# Designing a minibinder for a stress responsive A/B barrel domain

The target was a bacterial stress responsive A/B barrel domain. Its site was a largely helical surface, approached by an 80-residue minibinder. All structures and outcomes here were computed, so every effect on binding is a prediction rather than a measurement.

Target sequence: MIKHVVAFRMDKKLSADEKTDAMNKMKSLLEALPPKIDELEAAEVGINFNPTDAAFDVVLTTTHLSKEALGTYAGHPEHLEVLAYIRSVISERIVVDYEVS

Starting binder: NKEAKIIIKEGKKLIKLLKKAIKNNKNAPKAMKKVAKKYLKKMEKLLKALEKKDDPEILKEAKKYFTYLEILYEIFEDYQ

The site ran mainly from target K67 to R87, with strand residue R93 nearby. Initially, the binder's second helix lay against target G75, P77 and L80, while its third covered A74, L80, E81, L83 and A84 and formed salt bridges to R87. Each variant was compared with the parent sequence, meaning the best design up to that point.

## The second helix at target G71

M32L raised predicted affinity. The binder's methionine had only grazed target G71, whereas leucine packed against both G71 and A74. These small residues leave the target helix exposed, and a branched hydrophobic side chain probably covered it more snugly. The change was carried forward.

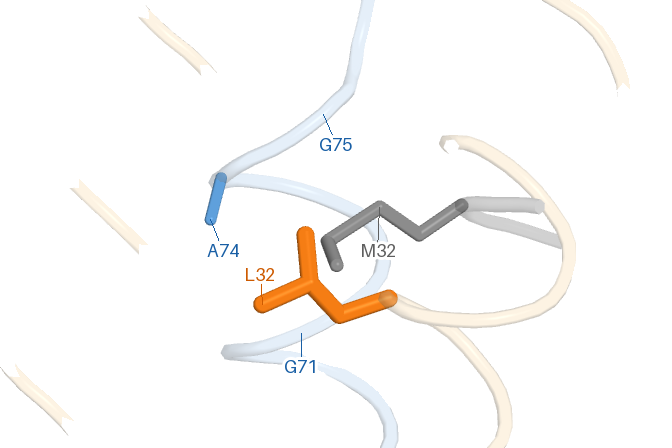
M32L near target G71, A74 and G75, with the old side chain in gray, the new one in orange and target residues in blue. Each close-up shows one of several predicted models, with close polar atoms joined by dashes; only those that persist from model to model count as bonds in the text.

With A31K, predicted affinity fell. Binder A31 had rested against target E68 and T72, and lysine scarcely reached either. Although it offered a positive charge near a glutamate, the long side chain seemed ill suited to such a close approach. Alanine stayed.

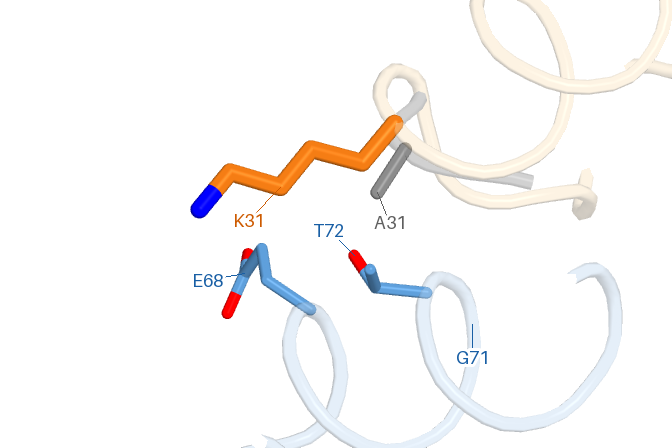
A31K near target E68, G71 and T72.

L32K caused a steep fall in predicted affinity. Binder L32 had covered target G71 and A74, but the lysine variant could not be placed reliably on the target. A likely reason was the cost of putting a charge against a nonpolar patch. Leucine was retained.

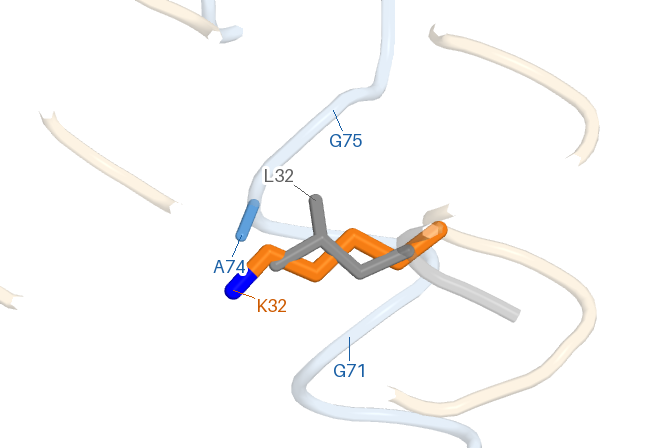
L32K near target G71, A74 and G75.

## The third helix near target R87

E74D left predicted affinity about level. The binder's shorter aspartate formed a salt bridge to target R87 just as glutamate had, so the pairing appeared tolerant of side-chain length. The parent sequence kept E74.

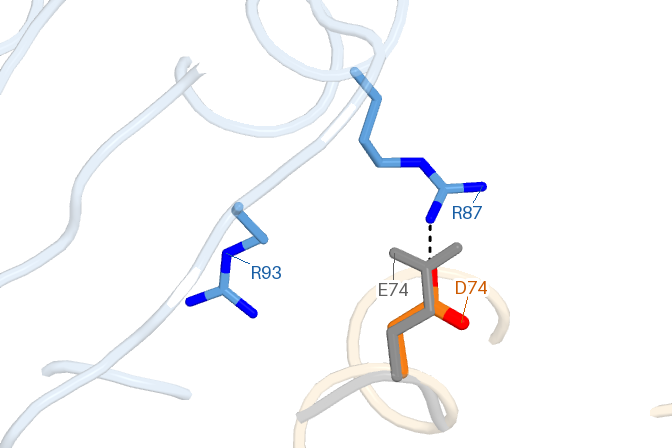
E74D near target R87 and R93.

Predicted affinity held steady with I75L. Either binder side chain packed against target A74, and binder E74 picked up some packing with target R87. The two hydrophobic isomers seemed interchangeable here, and isoleucine remained.

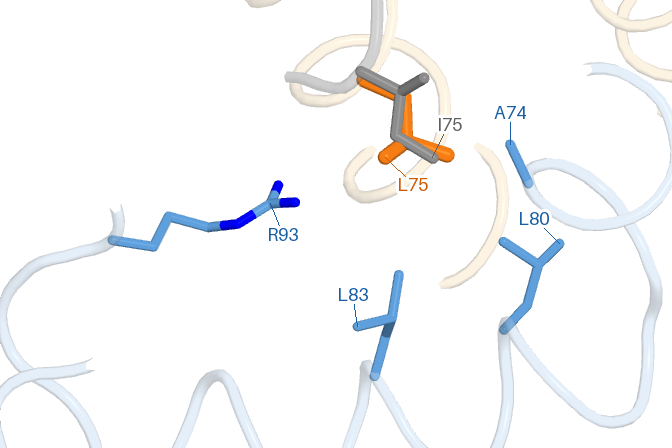
I75L near target A74, L80, L83 and R93.

E70L made no appreciable difference to predicted affinity. The binder gave up a salt bridge to target R87 and laid leucine against that arginine instead. Either the packing compensated or the bridge had been worth little, as is common where water competes for charges. The change was not kept.

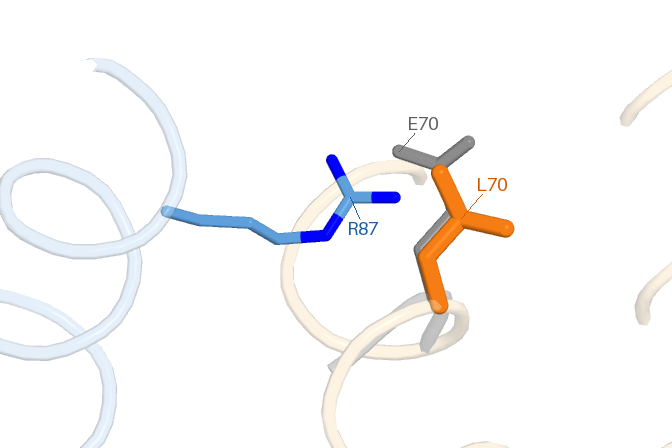
E70L beside target R87.

## From target P77 back to G71

Y39H produced a large rise in predicted affinity. The binder's tyrosine had hydrogen-bonded to the backbone of target G75 and packed against P77 and L80. Histidine kept the bond and the P77 contact but let go of L80. Elsewhere, binder V35 gained packing on target T72, while binder I75 loosened from target A74.

The smaller ring may have let the second helix seat better while still bonding to the backbone, though the contacts alone did not explain so large a gain. This variant became the parent sequence.

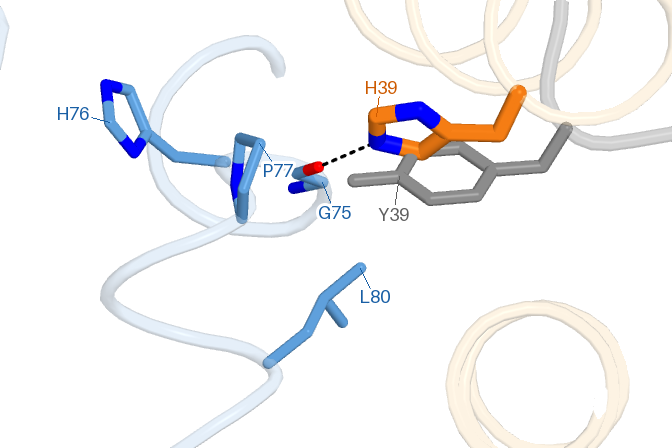
Y39H near target G75, H76, P77 and L80.

I75V lowered predicted affinity. Binder I75 now only brushed target A74, L80 and L83, and the shorter valine made no lasting contact. Binder A31 also shifted from target T72 toward G71. Since leucine had been tolerated earlier, the position seemed to need enough hydrophobic bulk to reach the target. Isoleucine was kept.

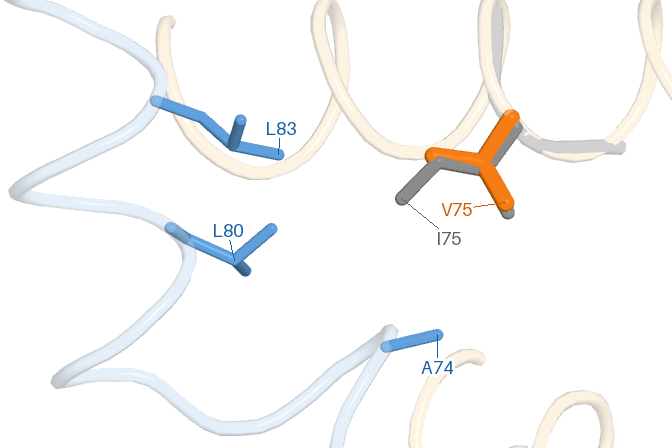
I75V near target A74, L80 and L83.

Predicted affinity fell with L32A. The binder's alanine still met target G71 but no longer reached A74. Binder I75 regained that A74 contact, binder P29 moved from target G71 to K67, and binder A31 lost target T72. The rearrangement apparently could not replace the coverage given by leucine, which stayed.

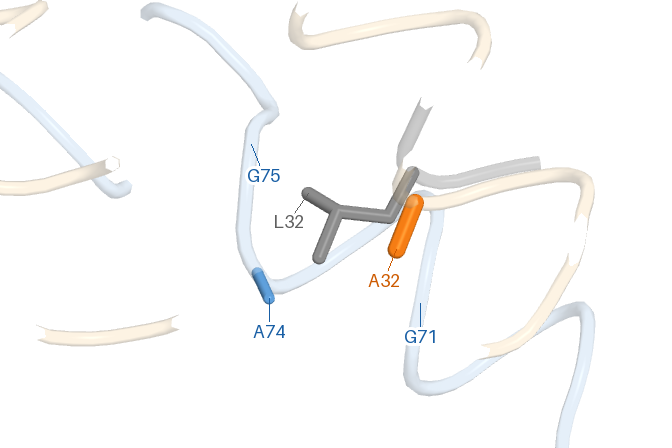
L32A near target G71, A74 and G75.

## The binder loop and both helices

P29Y left predicted affinity essentially unchanged. In the binder's loop, proline had touched target G71, and tyrosine extended that contact to K67 and L70. Binder A31 gained packing on target G71 but lost its backbone hydrogen bond to target E68, which may have offset the added surface. Proline remained.

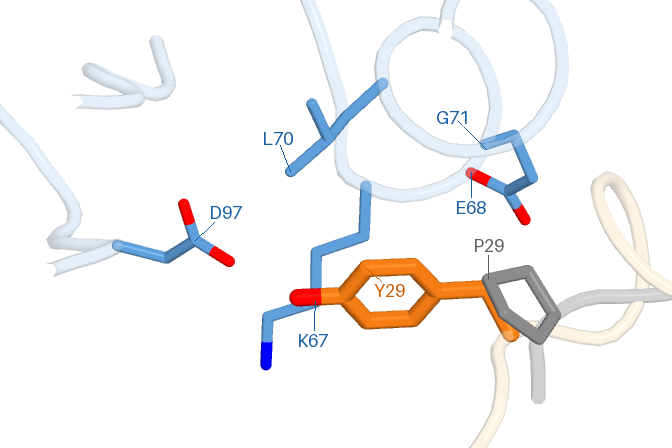
P29Y near target K67, E68, L70, G71 and D97.

For K63A, predicted affinity stayed level. Neither side chain at this third-helix position of the binder made sustained contact with the target. Binder A31 again gained target G71 and lost its bond to E68, suggesting that those contacts shifted easily even after a distant change. The variant was set aside.

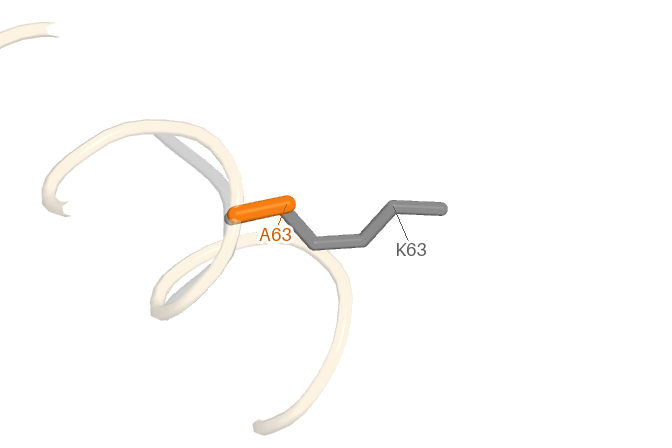
K63A, with no target residue close enough to be drawn.

L32K, now tried alongside binder H39, sent predicted affinity sharply down. This time lysine packed on target G71 but missed A74, which leucine had covered. Binder P29 lost target G71, and binder A31 traded its E68 hydrogen bond and T72 packing for contact with G71. Alanine had also missed target A74 at a smaller cost, so the charge or length of lysine probably added to the damage. The parent sequence kept leucine.

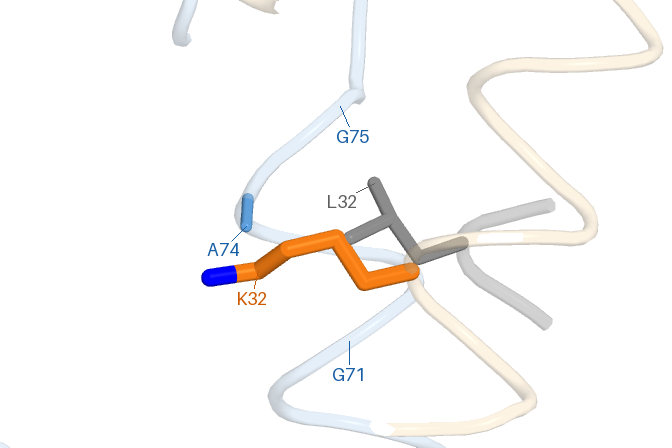
L32K in the H39 background, near target G71, A74 and G75.

K38G had no clear effect on predicted affinity. Binder position 38 had no persistent target contact before or after. Glycine generally destabilizes helices, but no such cost was evident in this comparison. Lysine was retained.

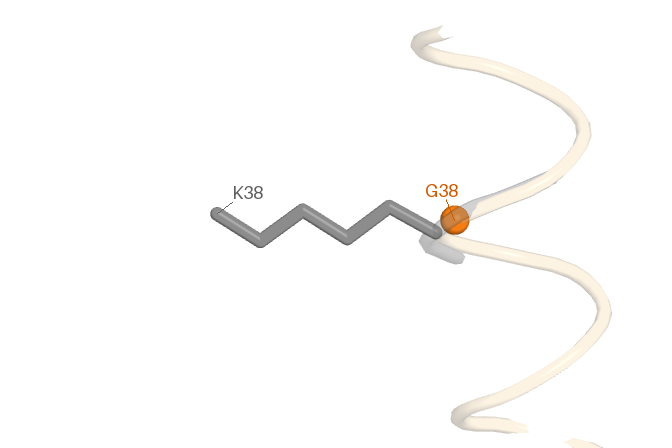
K38G, with no target residue near enough to be shown.

Predicted affinity barely moved with E74K. The binder's salt bridge to target R87 gave way to simple packing, while binder A31 gained target G71 and lost its E68 hydrogen bond and T72 contact. Tolerance of a full charge reversal suggested that this bridge contributed little. Glutamate stayed.

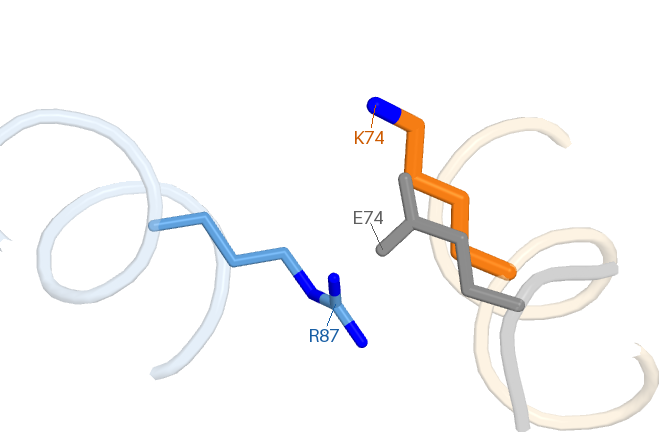
E74K beside target R87.

K30D also left predicted affinity about where it was. Binder K30 had only skimmed target E68, and aspartate made no regular contact. Neighboring binder A31 lost its bond to target E68 and its packing on T72 without evident cost. Charge seemed to matter little at position 30, and the change was not adopted.

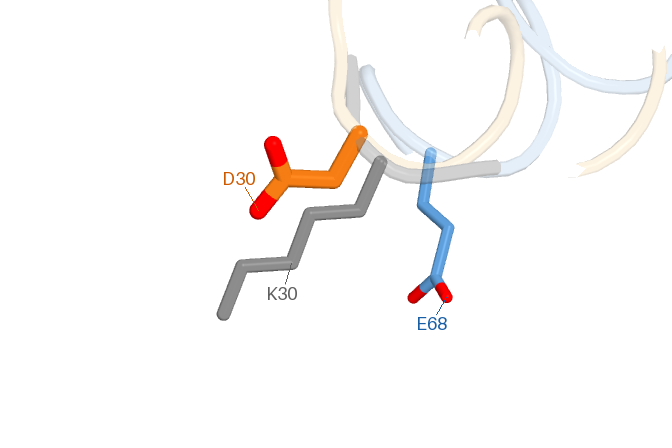
K30D beside target E68.

## Along the target from E81 to E68

Y68N brought a large fall in predicted affinity. Binder Y68 had packed against target L80 and E81 and hydrogen-bonded to E81, whereas asparagine kept only the L80 contact. It was probably too short to replace either the ring's broad surface or the hydroxyl at its tip, and this variant could not separate those roles. Tyrosine was kept.

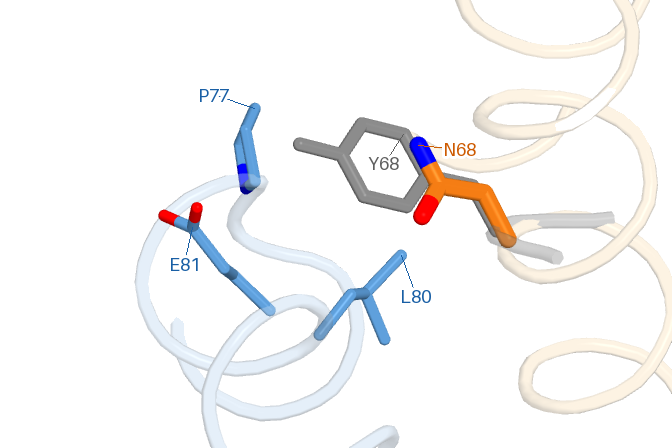
Y68N near target P77, L80 and E81.

With H39K, predicted affinity dropped steeply. The binder lost its hydrogen bond to the target G75 backbone, and lysine merely grazed target P77 and L80. Binder V35 also left target T72. New contacts from binder T67 to target A84, and from binder E70 to target R87, including a salt bridge, did not compensate. A flexible, charged chain seemed a poor substitute for a compact ring, so histidine remained.

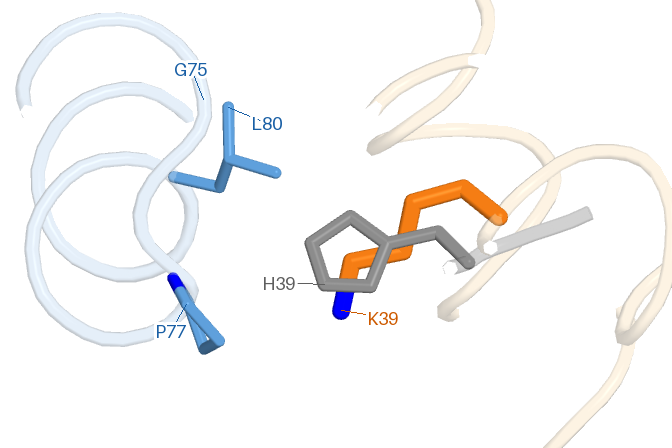
H39K near target G75, P77 and L80.

A31S raised predicted affinity. Binder A31 had bonded to target E68 through its own backbone and packed on E68 and T72. Serine bonded to the backbone of target E68 and packed on E68 and G71. Binder E70 also gained a salt bridge to target R87, while binder P29 lost target G71. Unlike lysine, serine probably added a polar group while staying small enough to fit. It joined the parent sequence.

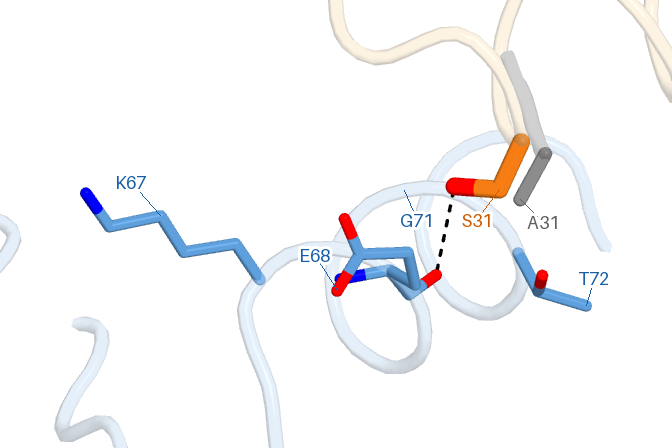
A31S near target K67, E68, G71 and T72.

H39K, repeated with binder S31 in place, gave a large fall in predicted affinity. The bond to target G75 disappeared again, leaving only glancing contacts with G75, P77 and L80, and binder V35 lost target T72. Binder P29 regained target G71 and the backbone of binder K30 bonded to target E68, but these gains evidently fell short. Histidine was retained.

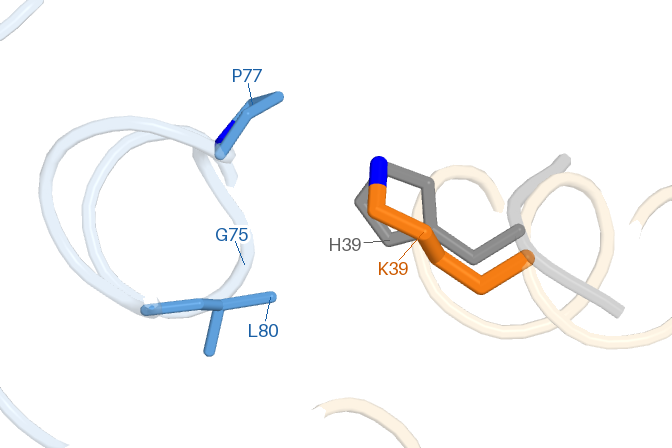
H39K in the S31 background, near target G75, P77 and L80.

## The interface as a whole

The best design carried A31S/M32L/Y39H. Its predicted affinity was far above that of the starting binder, and its interface was modeled with confidence.

Final binder: NKEAKIIIKEGKKLIKLLKKAIKNNKNAPKSLKKVAKKHLKKMEKLLKALEKKDDPEILKEAKKYFTYLEILYEIFEDYQ

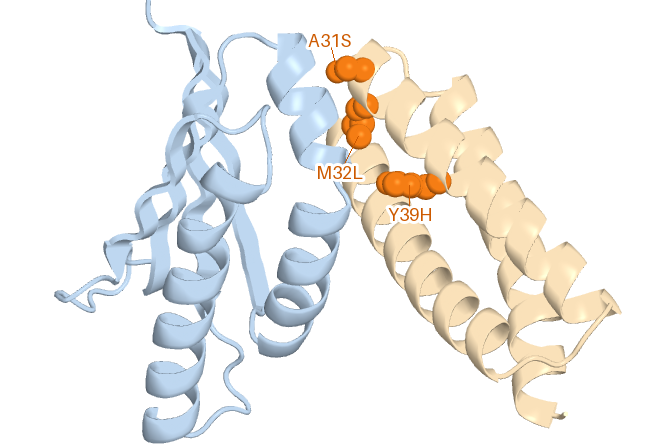
The whole final complex, with the target in pale blue, the binder in pale orange and side chains that differ from the start as orange spheres.

On the binder's second helix, the predictions favored a close fit to the target's small residues and exposed backbone. That meant a small polar serine at 31 for the target E68 backbone, a hydrophobic leucine at 32 spanning target G71 and A74, and a compact histidine at 39 bonding to target G75 and packing on P77.

On the binder's third helix, they favored tyrosine at 68 against target P77, L80 and E81, and a hydrophobe as large as isoleucine or leucine at 75. Binder V35, I71 and L72 supplied further modeled packing, and binder D78 paired with target R93, but none of these was varied. Binder positions 29, 30, 38, 63, 70 and 74 tolerated the individual changes tried, including those that removed a salt bridge to target R87.

The predictions argued against lysine at binder 31 and especially at 32 or 39, and against shrinking binder L32, Y68 or I75. Above all, they favored well-fitted nonpolar packing joined to precisely placed hydrogen bonds.